A methionine on one helix of the target, the serine-protein kinase RsbW from Nocardia, offers an oily patch to an 80-residue minibinder. Beside it, a target strand carrying two arginines pairs with the binder's fourth strand. All structures and binding outcomes here come from computation, with nothing measured in the laboratory.

Target sequence: MMIQRPRQAQPSTPLRVRLPAEPRNLVMVRRALRDWLPTTGMASERVDDVVLAVTEVCSNAIEHGYRDRPGTVHVEGWATRSAVHLVVTDHGRWRPPRPDPGEVRGRGLRLVRALVPEVRLETGSTGTSVELRLPLSG

Starting binder: ELLMAFDFDPDDPDGAIELNAYRERDPRTGRPYTLFTARRTGPDGILEYVLIPTDNPRRAAFYRRNPEALEALARALLAQ

Folding the sequences together gives this model.
Amino acid sequence: MMIQRPRQAQPSTPLRVRLPAEPRNLVMVRRALRDWLPTTGMASERVDDVVLAVTEVCSNAIEHGYRDRPGTVHVEGWATRSAVHLVVTDHGRWRPPRPDPGEVRGRGLRLVRALVPEVRLETGSTGTSVELRLPLSG
Amino acid sequence: ELLMAFDFDPDDPDGAIELNAYRERDPRTGRPYTLFTARRTGPDGILEYVLIPTDNPRRAAFYRRNPEALEALARALLAQ
């Protein structure tokens, strides 16, 4: 029984999750991603790795941008025919400290880069954005 | 643990919004709290979530008894 007439031009509806920058909110981010990623056409065996990578990015964003009360983290996702794109943006109220704070979780981004082939970090005065690109045909 | 899935109006002129309440524990402190979530597909086709963790049990009970207040908060947060 065929119930979808037009072939899906995009694999899924884009995703946007807004959360206070608190580690306890990561449980729902993981749940939202586990529900959303299969709709992109992503192979089921990849989903857990991607959830782990995004969770690590969110955890780093919370640790860097978190101040009592004000911080938010945004997770945005969309799919094209060739890739799933995920962007984690923090809107920390204060600039990160020194250019090399020593406390930067380089190990955390190393895990992300081990799980996701294309990772781009962008840091600015208003926050940090981490972009992940996950090829669907590989 | 899902505590409550609120009824929603599919004909809402501002768009249907799905509200849920979960019992969660803060993994760092072990303290229980209520996590409210709001989910909708906006008119631009984007699936949007907002998370509303609520520590104060009286406030959580208020939202569970008064979903219209929770909905108003959620819609305000989604509009940001």
């Amino acid at each position: 029984m065929m119930i979808q007439r037009p072939r899906q031009a995009q694999p899924s509806t884009p995703l946007r999750v807004r959360l206070p920058a608190e580690p306890r909110n990561l449980v729902m981010v993981r749940r939202a991603l586990r529900d959303w990623l299969p709709t992109t056409g992503m192979a089921s065996e990849r989903v857990d790795d991607v959830v782990l990578a995004v969770t690590e990015v969110c955890s780093n964003a919370i640790e860097h941008g978190y101040r009592d009360r004000p911080g938010t983290v945004h997770v945005e996702g969309w799919a094209t025919r060739s890739a799933v794109h995920l962007v984690v943006t923090d809107h920390g109220r204060w600039r990160p400290p020194r250019p090399d704070p020593g406390e930067v979780r380089g190990r955390g981004l190393r895990l992300v880069r081990a799980l996701v082939p294309e990772v781009r970090l962008e840091t600015g005065s208003t926050g940090t954005s981490v972009e992940l690109r996950l090829p669907l045909s590989g | 643990e899902l505590l409550m899935a609120f009824d929603f109006d599919p004909d809402d002129p501002d768009g249907a919004i799905e509200l849920n309440a979960y019992r969660e524990r803060d993994p760092r402190t072990g303290r229980p709290y209520t996590l409210f979530t709001a989910r909708r597909t906006g008119p631009d086709g984007i699936l949007e979530y907002v998370l509303i963790p609520t520590d104060n049990p009286r406030r959580a009970a208020f939202y569970r008894r008064n979903p219209e207040a929770l909905e108003a908060l959620a819609r305000a947060l989604l509009a940001q």

Each round makes replacements in the baseline, the best binder so far.

## Round 1

In D7R/R40Y/V50I, only Val50 has a steady contact to begin with, against target Arg18. Is the variant worse at binding than the baseline?

Prediction: Yes, far worse, with no reliable docking. The contacts do not explain why, though the charge changes at 7 and 40 might disturb the binder's fold.

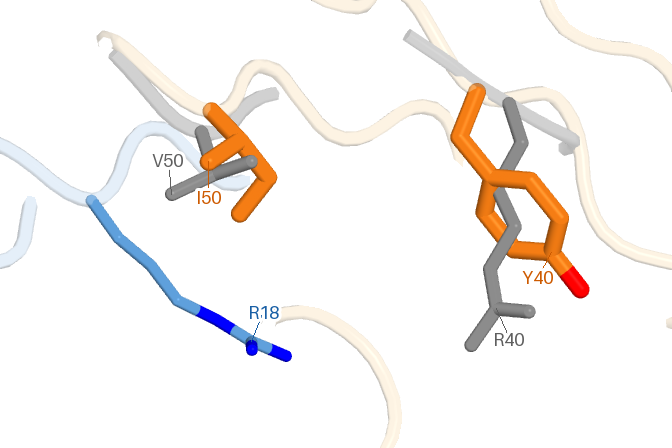
V50I and R40Y with target Arg18; old side chains are gray, new ones orange and target residues blue. Each close-up shows one of several predicted models, with close polar atoms joined by dashes; the description keeps to bonds found in a majority of the models.

## Round 2

Y22N/Y49N/A79V replaces Tyr22, which lies against target Met28 and Arg31, Tyr49, which meets target Leu15, Val17 and Ala32, and Ala79, which grazes target Arg18. Does it gain or lose affinity?

Prediction: It loses a great deal, and its placement is uncertain. Small, polar asparagines probably cover this oily surface poorly.

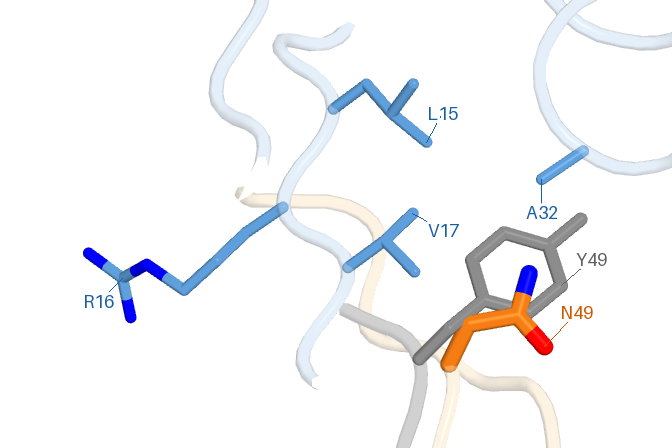
Y49N with target Leu15, Arg16, Val17 and Ala32.

## Round 3

G42D/L77A changes Gly42, which has no regular partner, and Leu77, whose backbone hydrogen-bonds to target Arg18. Does it outperform the baseline?

Prediction: No, it falls far short, with no dependable bound structure. Alanine could make the same backbone bond, so the cause may lie within the binder's fold.

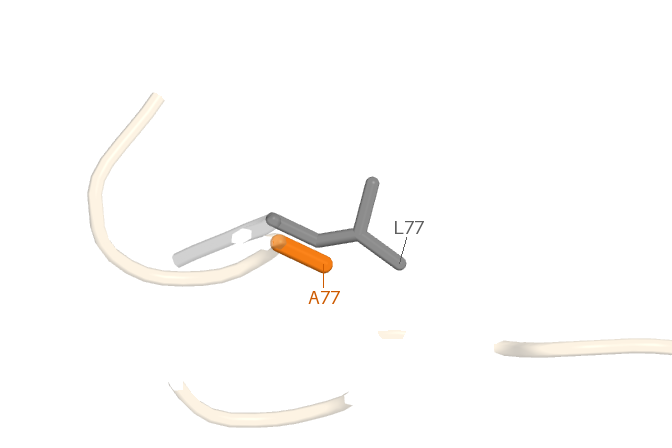
L77A, with no target residue near enough to draw.

## Round 4

Y22W/T41I/Y49V replaces Tyr22, against target Met28 and Arg31, Thr41, without steady contacts, and Tyr49, against target Leu15, Val17 and Ala32. Is binding worse?

Prediction: No, it is better, and this becomes the baseline. Trp22 keeps both partners, and Ile41 brushes target Thr13. Val49 retains only the Val17 contact and the backbone bonds to target Arg16 and Arg18, while binder Glu24 now reaches target Val27. A broader ring at 22 or a strand-favoring valine may help, but the effects cannot be separated.

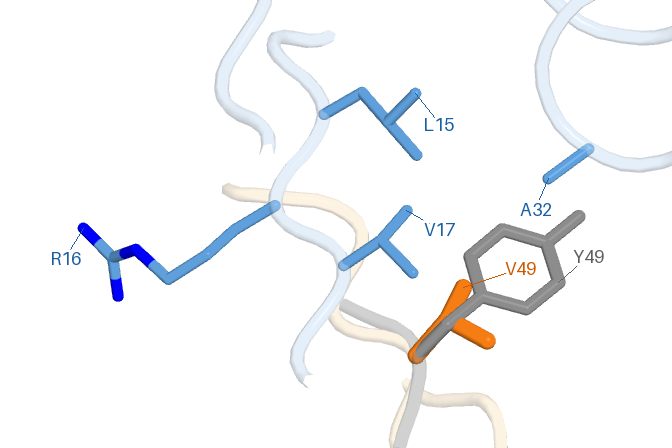
Y49V with target Leu15, Arg16, Val17 and Ala32.

## Round 5

I46W/L51E replaces Ile46, which rests along target Pro14, Leu15 and Arg16, and Leu51, which nestles among target Leu19, Asn25 and Met28. Does affinity rise or fall?

Prediction: It falls sharply, and the complex is uncertain. Burying a charge at 51 is a likely cost, though tryptophan may also crowd the strand.

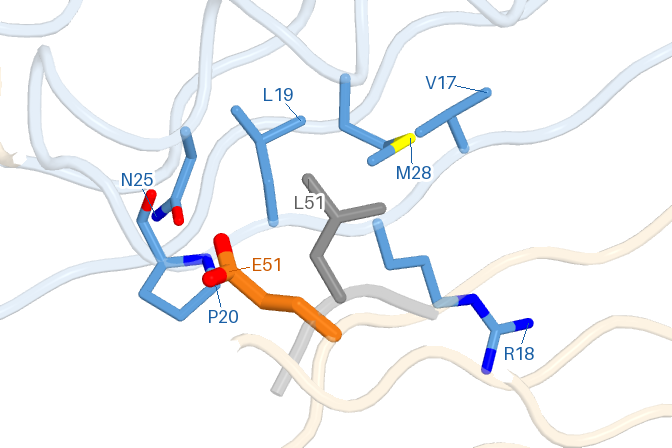
L51E laid onto the earlier design's pose, with target Val17 to Pro20, Asn25 and Met28.

## Round 6

D26E/I46E/D55P changes both aspartates that form salt bridges with target Arg24, plus Ile46 beside target Pro14 to Arg16. Does this beat the baseline?

Prediction: No, it does much worse, with no convincing placement. Proline removes one acid and glutamate lengthens the other, which may leave Arg24 poorly paired.

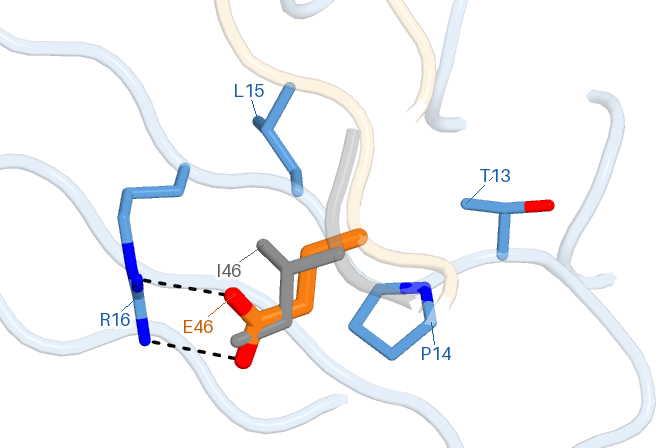
I46E with target Thr13 to Arg16.

## Round 7

R59V changes an arginine in the binder's first helix that makes no lasting target contact. Is the variant a weaker binder?

Prediction: Yes, much weaker, and it docks unreliably. Contacts offer no explanation; valine's poor fit to helices is one possibility.

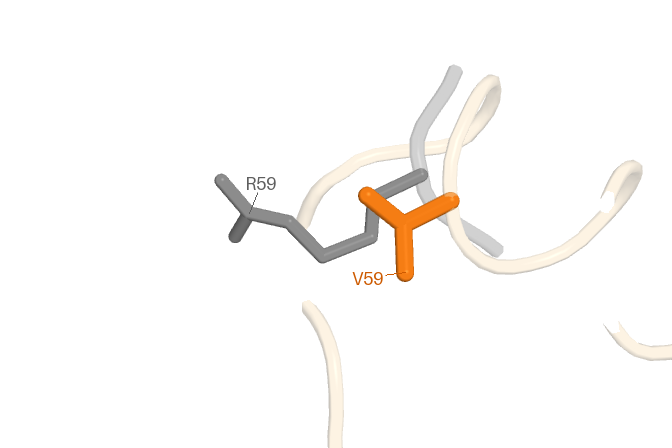
R59V, with no target residue close enough to show.

## Round 8

D26Y/P27D/E48W replaces Asp26 and Pro27, both against target Arg24, and Glu48, which pairs with target Arg16 and Arg18. Is affinity gained or lost?

Prediction: Much is lost, and no trustworthy complex emerges. Trading two arginine-paired acids for bulky rings probably sacrifices charge attraction.

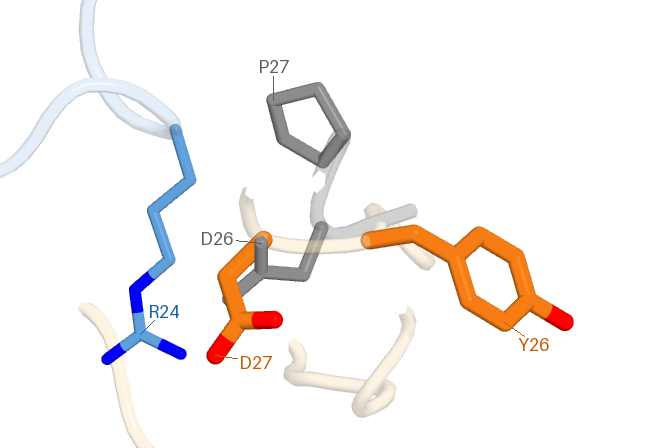
D26Y and P27D laid onto the earlier design's pose, with target Arg24.

## Round 9

T37N/L47F changes Thr37, which touches target Met28, and Leu47, which meets target Leu15 and bonds through its backbone to target Pro14 and Arg16. Is it an improvement?

Prediction: No, it underperforms badly, with its position unresolved. Asparagine may be too polar for Met28, or phenylalanine too bulky beside the paired strands.

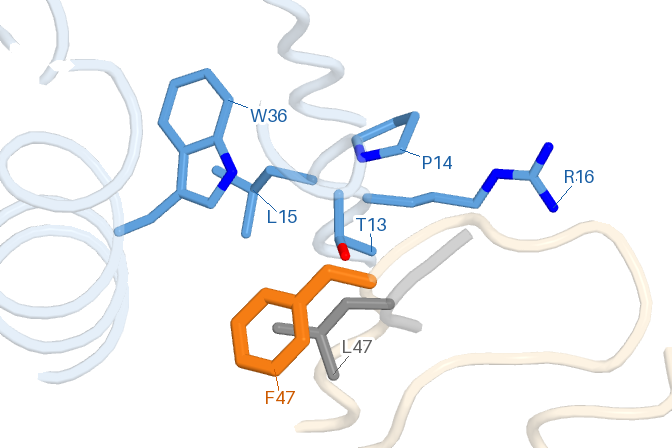
L47F with target Thr13 to Arg16 and Trp36.

## Round 10

W22I replaces the ring lying against target Met28 and Arg31. Does binding suffer?

Prediction: Yes, severely, and the docking is doubtful. Isoleucine is also hydrophobic, so the position probably needs the reach and flat face that tyrosine and tryptophan share.

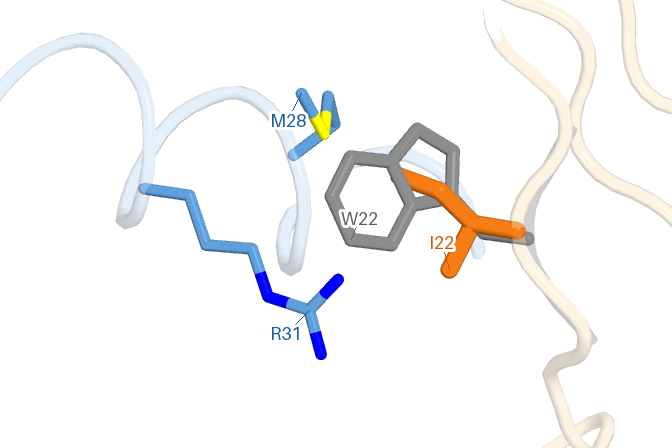
W22I with target Met28 and Arg31.

## Round 11

E48I replaces the glutamate that forms salt bridges with target Arg16 and Arg18. Which way does affinity move?

Prediction: Steeply down, with no credible bound arrangement. Isoleucine suits strands but cannot balance two arginines, suggesting that the charge matters.

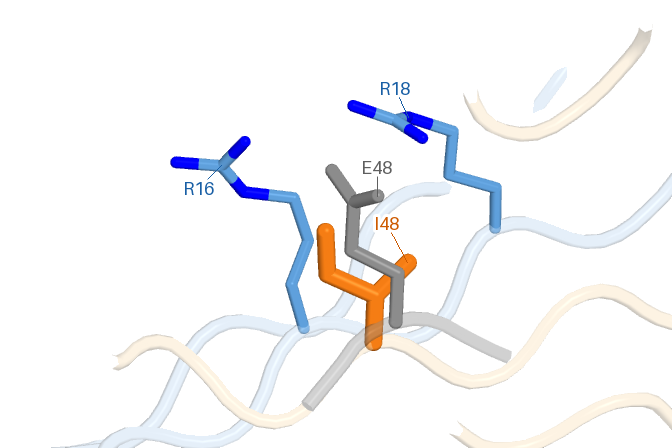
E48I with target Arg16 and Arg18.

## Round 12

Q80E changes the binder's last residue, which only skims target Arg18. Does it surpass the baseline?

Prediction: No, it is worse. Glu80 keeps the same faint contact and forms no salt bridge, so the contacts leave the decline unexplained.

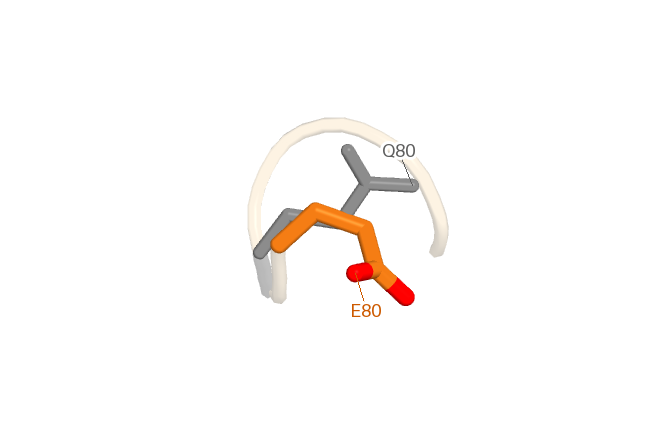
Q80E, with no target residue near enough to appear.

## Round 13

Y33F removes the hydroxyl from Tyr33, which lies against target Arg24 and hydrogen-bonds to its backbone. Is binding weaker?

Prediction: No, it is stronger, and Y33F joins the baseline. Phe33 keeps the ring contact without the hydrogen bond. Perhaps that bond does not repay the cost of taking the hydroxyl out of water.

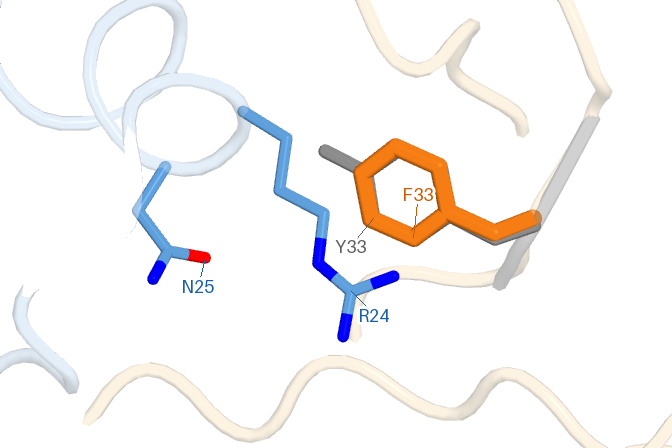
Y33F with target Arg24 and Asn25.

## Round 14

I46S shrinks the side chain running along target Pro14, Leu15 and Arg16. Does it gain or lose affinity?

Prediction: Neither; affinity is about the same, and the baseline keeps Ile46. Ser46 still meets Pro14 and Arg16 but leaves Leu15, while binder Asp44 gains a salt bridge to Arg16, possibly compensating.

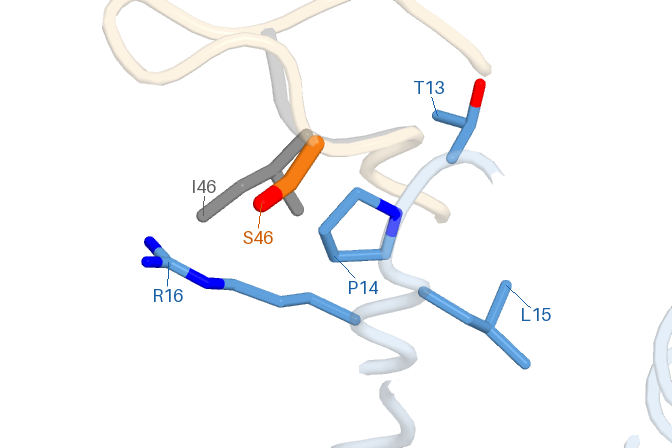
I46S with target Thr13 to Arg16.

## Round 15

V50I/L78F enlarges Val50, now only grazing target Arg18, and Leu78, whose backbone hydrogen-bonds to that arginine. Does it outperform the baseline?

Prediction: Yes, and both replacements are kept. Ile50 sits more fully against Arg18, while Phe78 loses the bond and just brushes it. Better cover of the arginine's hydrocarbon stem may help, though neither replacement is tested alone. The result suggests that V50I by itself does not explain round 1.

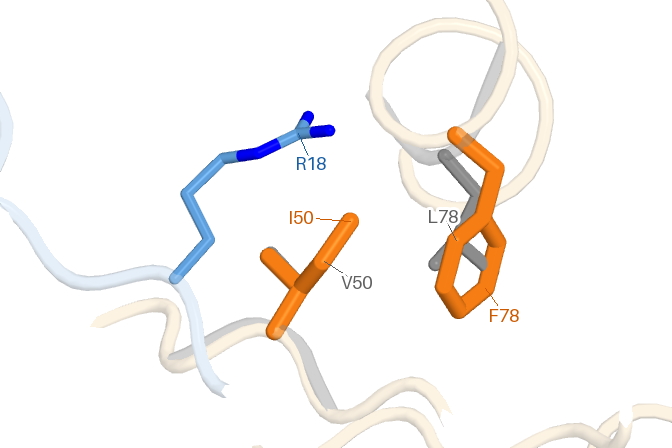
V50I and L78F with target Arg18.

## Round 16

D26P/P53A replaces Asp26, against target Arg24, and Pro53, against target Pro20 and Arg24. Is the variant worse at binding?

Prediction: Yes, far worse, with no secure placement. Losing an acid and a ring around Arg24 could be responsible, as could a proline distorting the binder's second strand.

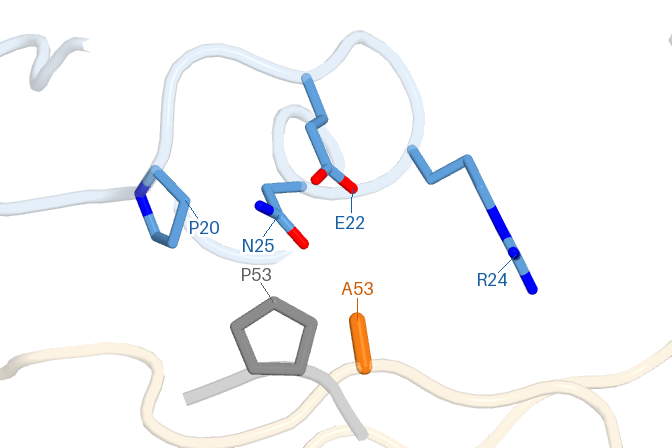
P53A with target Pro20, Glu22, Arg24 and Asn25.

## Round 17

L51P replaces the leucine that contacts target Leu19, Asn25 and Met28 and shares a backbone hydrogen bond with target Arg18. Is affinity gained or lost?

Prediction: It drops heavily. Pro51 keeps those three neighbors and adds target Pro20, but the backbone bond disappears, as expected without an amide hydrogen. Binder Trp22 leaves target Met28, and binder Pro53 leaves target Pro20 and Arg24. New contacts from binder Glu24 to target Arg31 and binder Val49 to Met28 apparently cannot compensate.

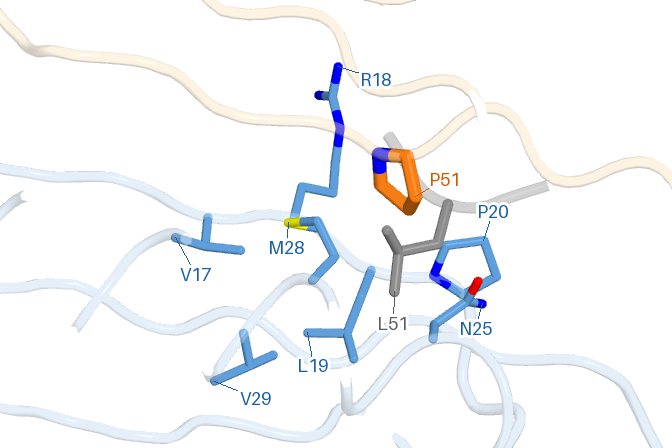
L51P with target Val17 to Pro20, Asn25, Met28 and Val29.

## The resulting binder

The best design, from round 15, carries Y22W/Y33F/T41I/Y49V/V50I/L78F. It has a confidently modelled interface and is predicted to bind far better than the start.

Final sequence: ELLMAFDFDPDDPDGAIELNAWRERDPRTGRPFTLFTARRIGPDGILEVILIPTDNPRRAAFYRRNPEALEALARALFAQ

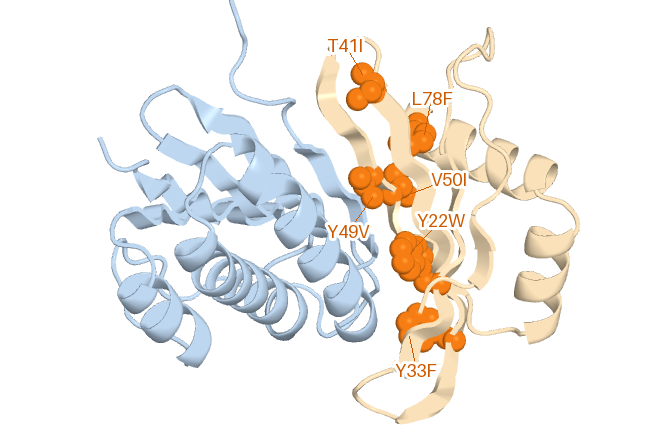
The final complex, with the target pale blue, the binder pale orange and side chains that differ from the start as orange spheres.

## What does this target want?

The predictions favor unbroken backbone pairing from binder Leu47, Val49 and Leu51 to the target's Pro14 to Arg18 stretch. Target Met28 is best covered by an aromatic ring at binder position 22, together with Leu35, Thr37 and Leu51. Valine suffices at 49, and position 46 tolerates serine.

The target's arginines appear to want both charge and cover: binder Glu48 for Arg16, Ile50 against Arg18, and Asp26, Asp55, Phe33, Pro27 and Pro53 around Arg24.

The predictions disfavor proline at 51, isoleucine at 22 or 48, glutamate at 80 and valine at 59, even though that last position lies off the interface. Combined replacements also caution, less directly, against adding polar groups around Met28 or disturbing the acids near Arg24.